Designing a nanobody against a Malassezia Bola-like protein

The target is a Bola-like protein from Malassezia: MRVPAILFRAPLVRAPARAFSTSMHVRTEAVTAEEKQGRIISILKAKFAPTDLQVEDISGGCGAFFAIMLTSHAFQGKSTIQAHRMVNKEIKDVIDDIHGLQLKTAAAPE

The starting nanobody, numbered sequentially like the target, is: QVKLEESGGGLVQAGRSLRLSCAASEHTFSDYFMGWFRQAPGKERESVAVINPDGSSTSYADSVKGRFTISRDNAKKTLYLQMNSLKPEDTAVYYCAAVVFSGRPHWSWGQGTQVTVSS

All structures and changes in binding here are computed predictions, not measurements.

Consider F101S, in the binder's CDR3. Does it raise, lower or preserve binding? Result: it lowers predicted binding. In the baseline, the best design so far, Phe101 rests on the target's strand residues Ala67, Met69, Gln102 and Lys104. The mutant cannot be placed reliably, perhaps because small, polar serine leaves that surface uncovered.

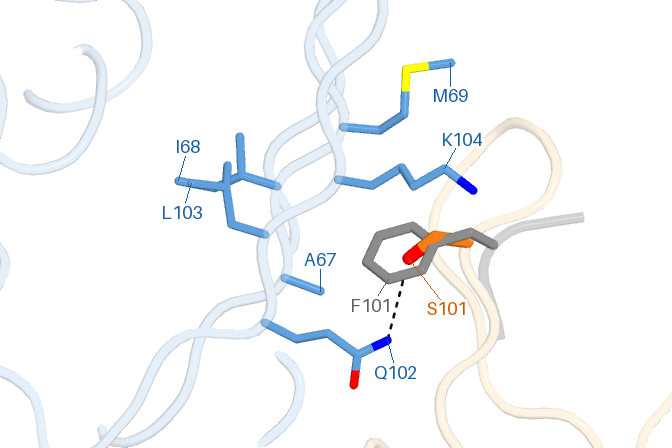
F101S near target Ala67, Met69, Gln102 and Lys104, with the old side chain gray, the new one orange and target residues blue. Only one of the repeated predictions is pictured each time, with dashes for its possible hydrogen bonds; the discussion ignores those that don't recur across predictions.

Does binding rise after W107F, also in CDR3? Result: no, it is predicted to fall. Trp107 lies against Ile58 in a target loop. With phenylalanine the binder's placement is uncertain, so the larger ring may be needed here.

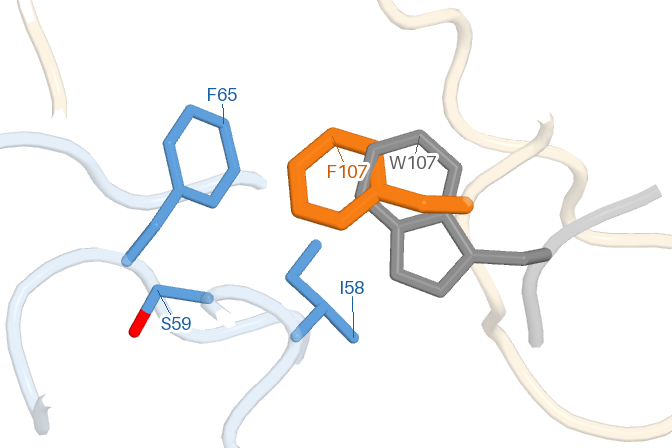
W107F near target Ile58, Ser59 and Phe65.

Does F101Q tend to improve or spoil binding? Result: it tends to spoil predicted binding. Glutamine is longer than serine but again gives no dependable pose, suggesting that length cannot replace Phe101's flat, nonpolar face.

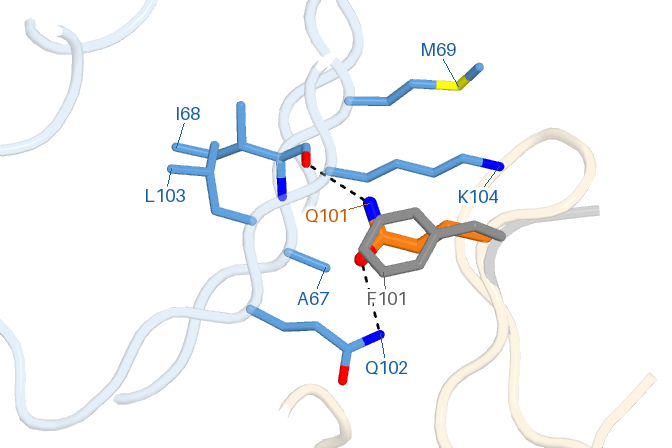
F101Q near target Ala67, Met69, Gln102 and Lys104.

Would F101W make a stronger or weaker binder? Result: weaker, as modelled. Tryptophan is aromatic, yet it too leaves the complex uncertain. Together, these substitutions suggest that the site favors phenylalanine's particular size and shape.

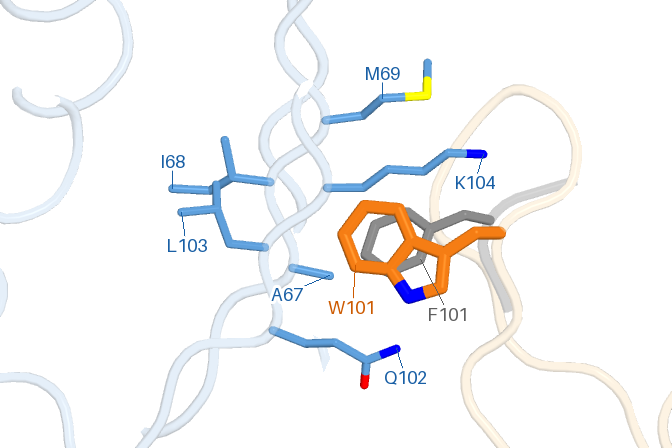
F101W, laid onto the earlier pose, near target Ala67, Met69, Gln102 and Lys104.

What is the verdict on R104Y, in CDR3? Result: favorable, with a large predicted gain, and this mutant becomes the baseline. Arg104 lay against target Gln54 and formed a salt bridge with Glu56, whereas tyrosine only grazes Gln54 and Met69. Meanwhile, the hydrogen bond to target His99's backbone passes from binder Ser57 to Asn52. The salt bridge appears dispensable, though these contacts hardly explain so large a gain.

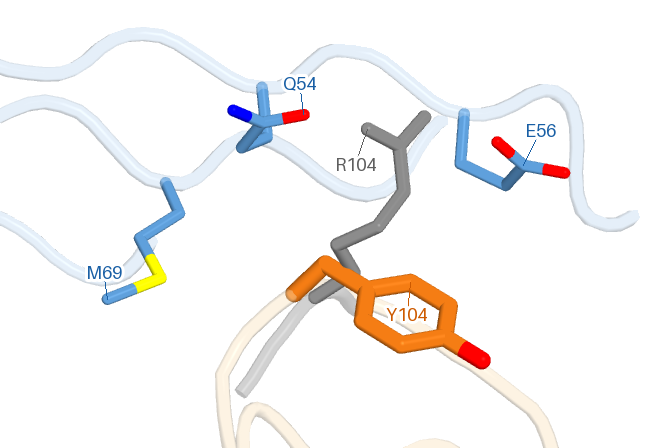
R104Y near target Gln54, Glu56 and Met69.

Would Y104M be preferred over the baseline? Result: no, the baseline is expected to bind better. Methionine brushes target Gln54 and Glu56, a contact as light as tyrosine's. Since tyrosine outperforms both flexible side chains, its rigid ring may help shape the loop.

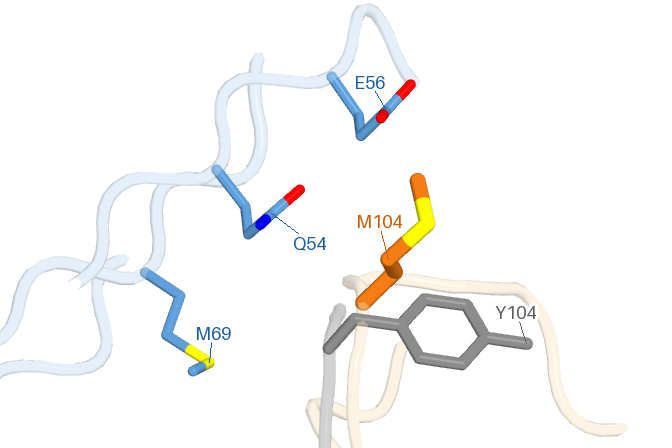
Y104M near target Gln54, Glu56 and Met69.

Consider F33L, in CDR1. Does binding rise, fall or hold? Result: predicted binding falls sharply. Like Phe33, leucine contacts target Ile58, Phe65, Gly100, Leu101 and Gln102, and keeps a backbone hydrogen bond to Gln102. However, the binder shifts, and its Ser57 leaves target Phe65 and takes back the His99 bond from Asn52. Leucine probably fills this largely nonpolar site less well than a ring.

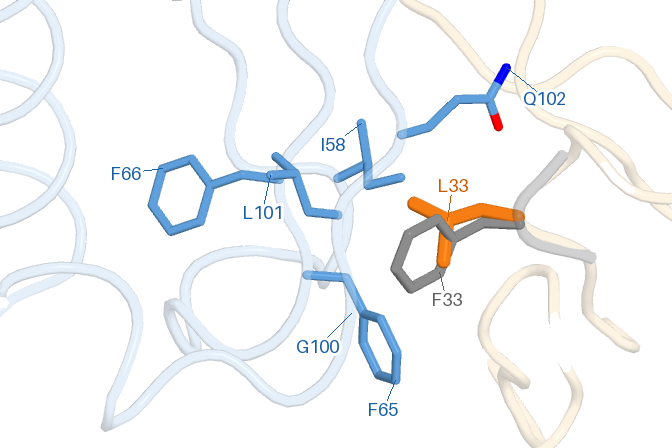
F33L, with the old binder laid onto the new pose, near target Ile58, Phe65, Leu101 and Gln102.

Does binding rise after F33V? Result: no, the prediction is a steep drop. No trustworthy pose emerges, and valine is plausibly too short to span the site between target Ile58, Phe65 and Leu101.

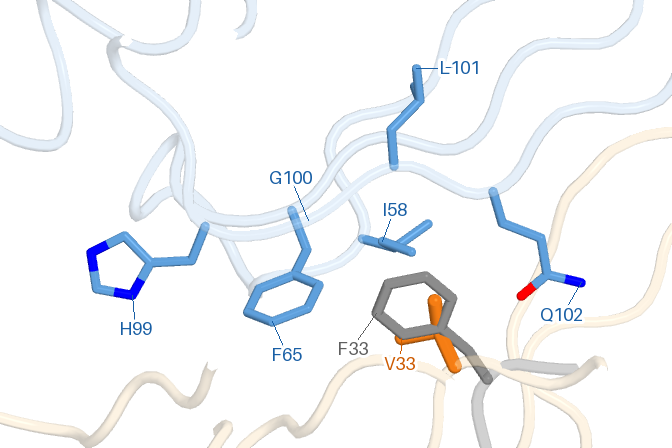
F33V near target Ile58, Phe65, Leu101 and Gln102.

Is F33A likely to improve or spoil binding? Result: it is predicted to spoil it badly. Only a methyl group remains, and the placement is again unresolved. Every smaller replacement fares poorly, which points to Phe33 as an anchor.

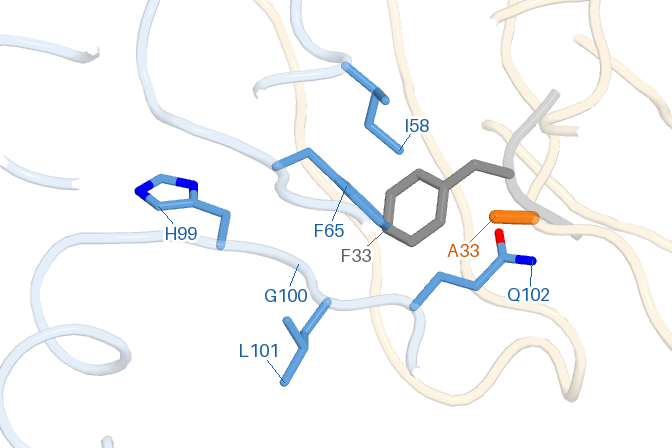
F33A near target Ile58, Phe65, Leu101 and Gln102.

With G103E in CDR3, would you expect a stronger or weaker binder? Result: a weaker one is predicted. Gly103 just reaches target Met69. Glutamate adds only a faint contact with Gln54, and the binder moves. The loop may need glycine's flexibility or tolerate the charge poorly.

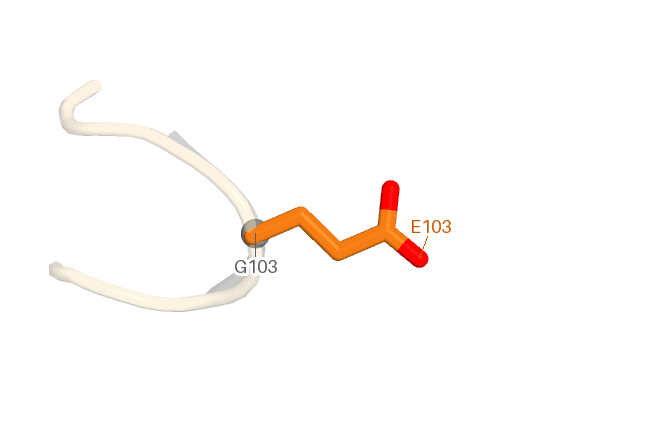
G103E, with no target residue close enough to be drawn.

What is the verdict on Y32L, in CDR1? Result: unfavorable, with weaker predicted binding. Both side chains merely skim target Gln102, but binder Asn52 loses its hydrogen bond to target His99. Tyr32 may therefore help indirectly, by supporting the binding loops.

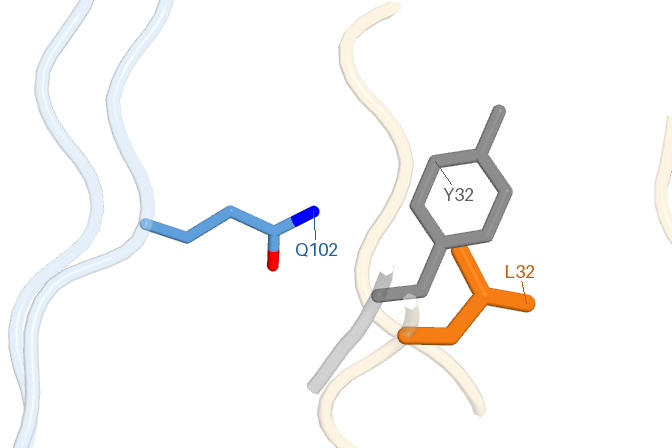
Y32L near target Gln102.

Would D31Y, next door in CDR1, be preferred over the baseline? Result: no, the baseline has better computed binding. Tyrosine, like aspartate, makes only marginal contact with target Gln102. The ring finds no new partner, and the contacts leave the decline unexplained.

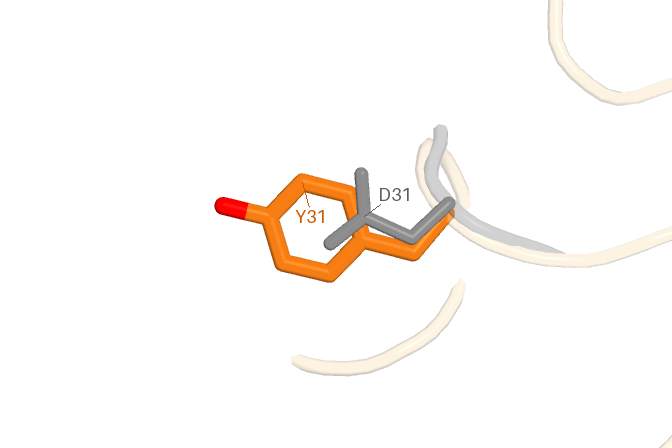
D31Y, with the old binder laid onto the new pose and no target residue close enough to be drawn.

Consider V99L, in CDR3. Does it raise, lower or preserve binding? Result: it greatly lowers predicted binding. Leucine keeps valine's contacts with target Ile58 and Gln102, but the pose changes. The binder loses hydrogen bonds from Phe33 to target Gln102 and from Asn52 to target His99, and its Pro105 leaves target Glu56. In this baseline, the extra bulk seems to displace neighboring contacts.

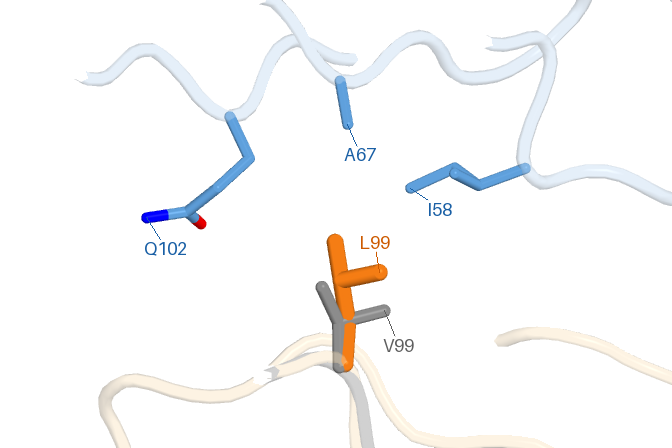
V99L, with the old binder laid onto the new pose, near target Ile58, Ala67 and Gln102.

Does binding rise after P105H, in CDR3? Result: no, modelled binding falls a long way. Pro105 sits against target Gln54, Glu56 and Ala67, while the histidine mutant has no convincing placement. Its polar ring may suit the surface around Ala67 poorly.

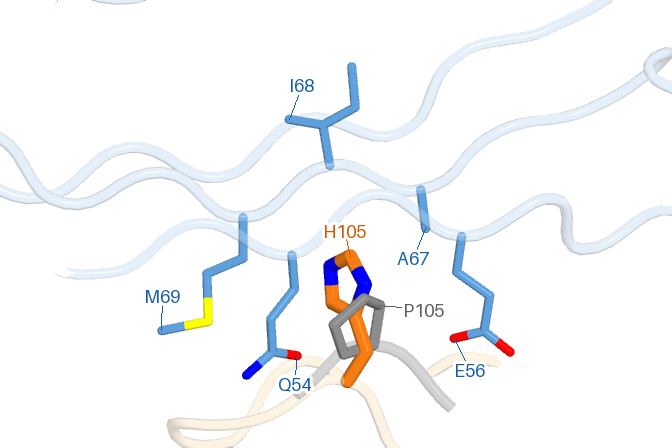
P105H near target Gln54, Glu56, Ala67 and Met69.

Does S57L, in CDR2, tend to improve or spoil binding? Result: it improves predicted binding and joins R104Y in the baseline. Ser57 contacted only target Phe65, while leucine also reaches the loop residues Asp97 and His99. With binder Asn52 already bonding to His99, a larger nonpolar side chain probably serves better here than a hydroxyl.

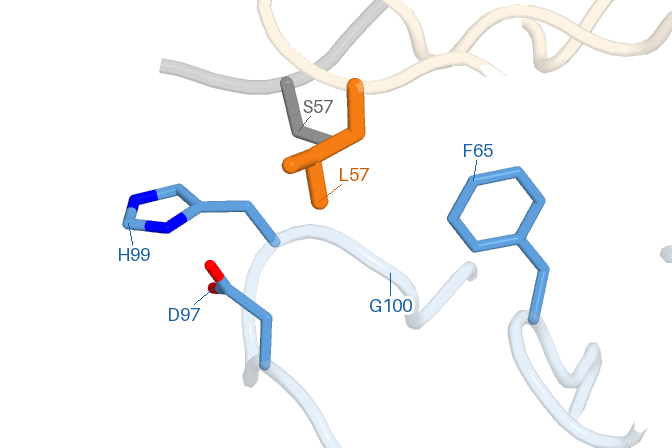
S57L near target Phe65, Asp97 and His99.

Would P105F give a stronger or weaker binder? Result: much stronger, by prediction, so this edit is also carried forward. Phenylalanine keeps proline's contact with target Ala67 and extends across Ile68, Met69, Gln102, Leu103 and Lys104. Its backbone also hydrogen-bonds to Gln54. Binder Phe33 loses its bond to Gln102, while Val99 and Phe101 give up contact with Gln102 and Ala67, respectively. Broad coverage of the target's strands apparently outweighs these losses, and the contrast with histidine suggests that the ring should be nonpolar.

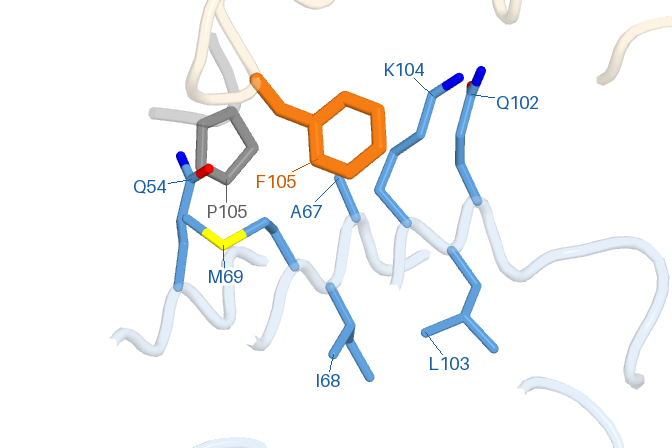
P105F near target Gln54, Ala67, Ile68, Met69, Gln102, Leu103 and Lys104.

What is the verdict on V99L in this new baseline? Result: neutral, with predicted binding about the same, so valine stays. Leucine keeps target Ile58 and adds Gln102, but binder Phe105 loses target Leu103 and binder Trp107 loses target Ile58. These changes may cancel out. An edit that was costly earlier can thus be tolerated once other positions change.

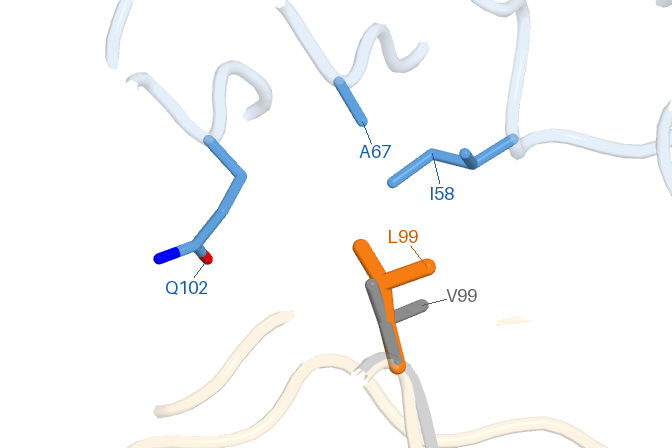
V99L, with the old binder laid onto the new pose, near target Ile58, Ala67 and Gln102.

Would F105I be preferred over the baseline? Result: no, the baseline is predicted to bind better. Isoleucine retains the backbone bond to target Gln54 and the contacts with Ala67, Ile68 and Met69. But the binder shifts, and this side chain lies against Gln54 and Glu56 instead of Gln102, Leu103 and Lys104, although binder Phe101 regains Gln102. Nonpolar character alone seems insufficient without phenylalanine's reach.

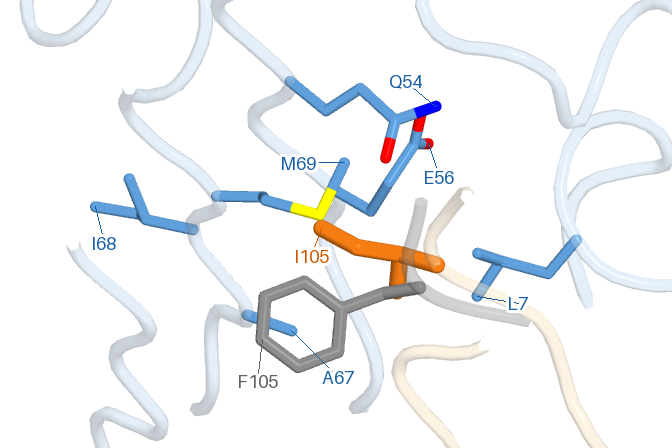
F105I, with the old binder laid onto the new pose, near target Gln54, Glu56, Ala67, Ile68 and Met69.

The best design overall combines S57L, R104Y and P105F. It has a confidently modelled interface and is predicted to bind far better than the start. Its sequence is: QVKLEESGGGLVQAGRSLRLSCAASEHTFSDYFMGWFRQAPGKERESVAVINPDGSLTSYADSVKGRFTISRDNAKKTLYLQMNSLKPEDTAVYYCAAVVFSGYFHWSWGQGTQVTVSS

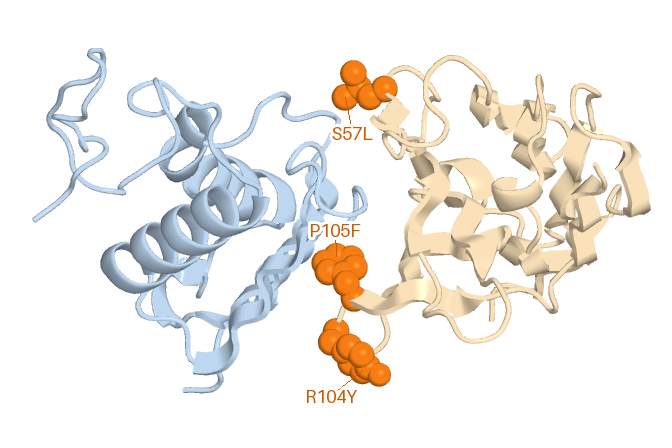
The final complex, with the target pale blue, the binder pale orange and the side chains that differ from the start as orange spheres.

For this target, the predictions favor well-fitted nonpolar side chains across its strands and adjoining loops. Binder Phe33 fills the site around target Ile58, Phe65 and Leu101. Phe105 spans the target strands carrying Ala67 and Leu103, with Phe101 alongside on target Met69 and Lys104. Binder Val99 and Trp107 cover target Ile58, while Val50, Leu57 and Ser59 gather around target Phe65. Hydrogen bonds complete the interface, from binder Asn52 and Ser59 to the backbones of target His99 and Ser59, and from binder Phe105's backbone to target Gln54.

At the binder's periphery, the predictions favor tyrosine at 104, even at the cost of a salt bridge, and keeping Asp31, Tyr32 and Gly103. They argue against shrinking the aromatic side chains at 33, 101, 105 or 107, placing polar side chains at 101 or 105, and adding bulk at 99 or 101.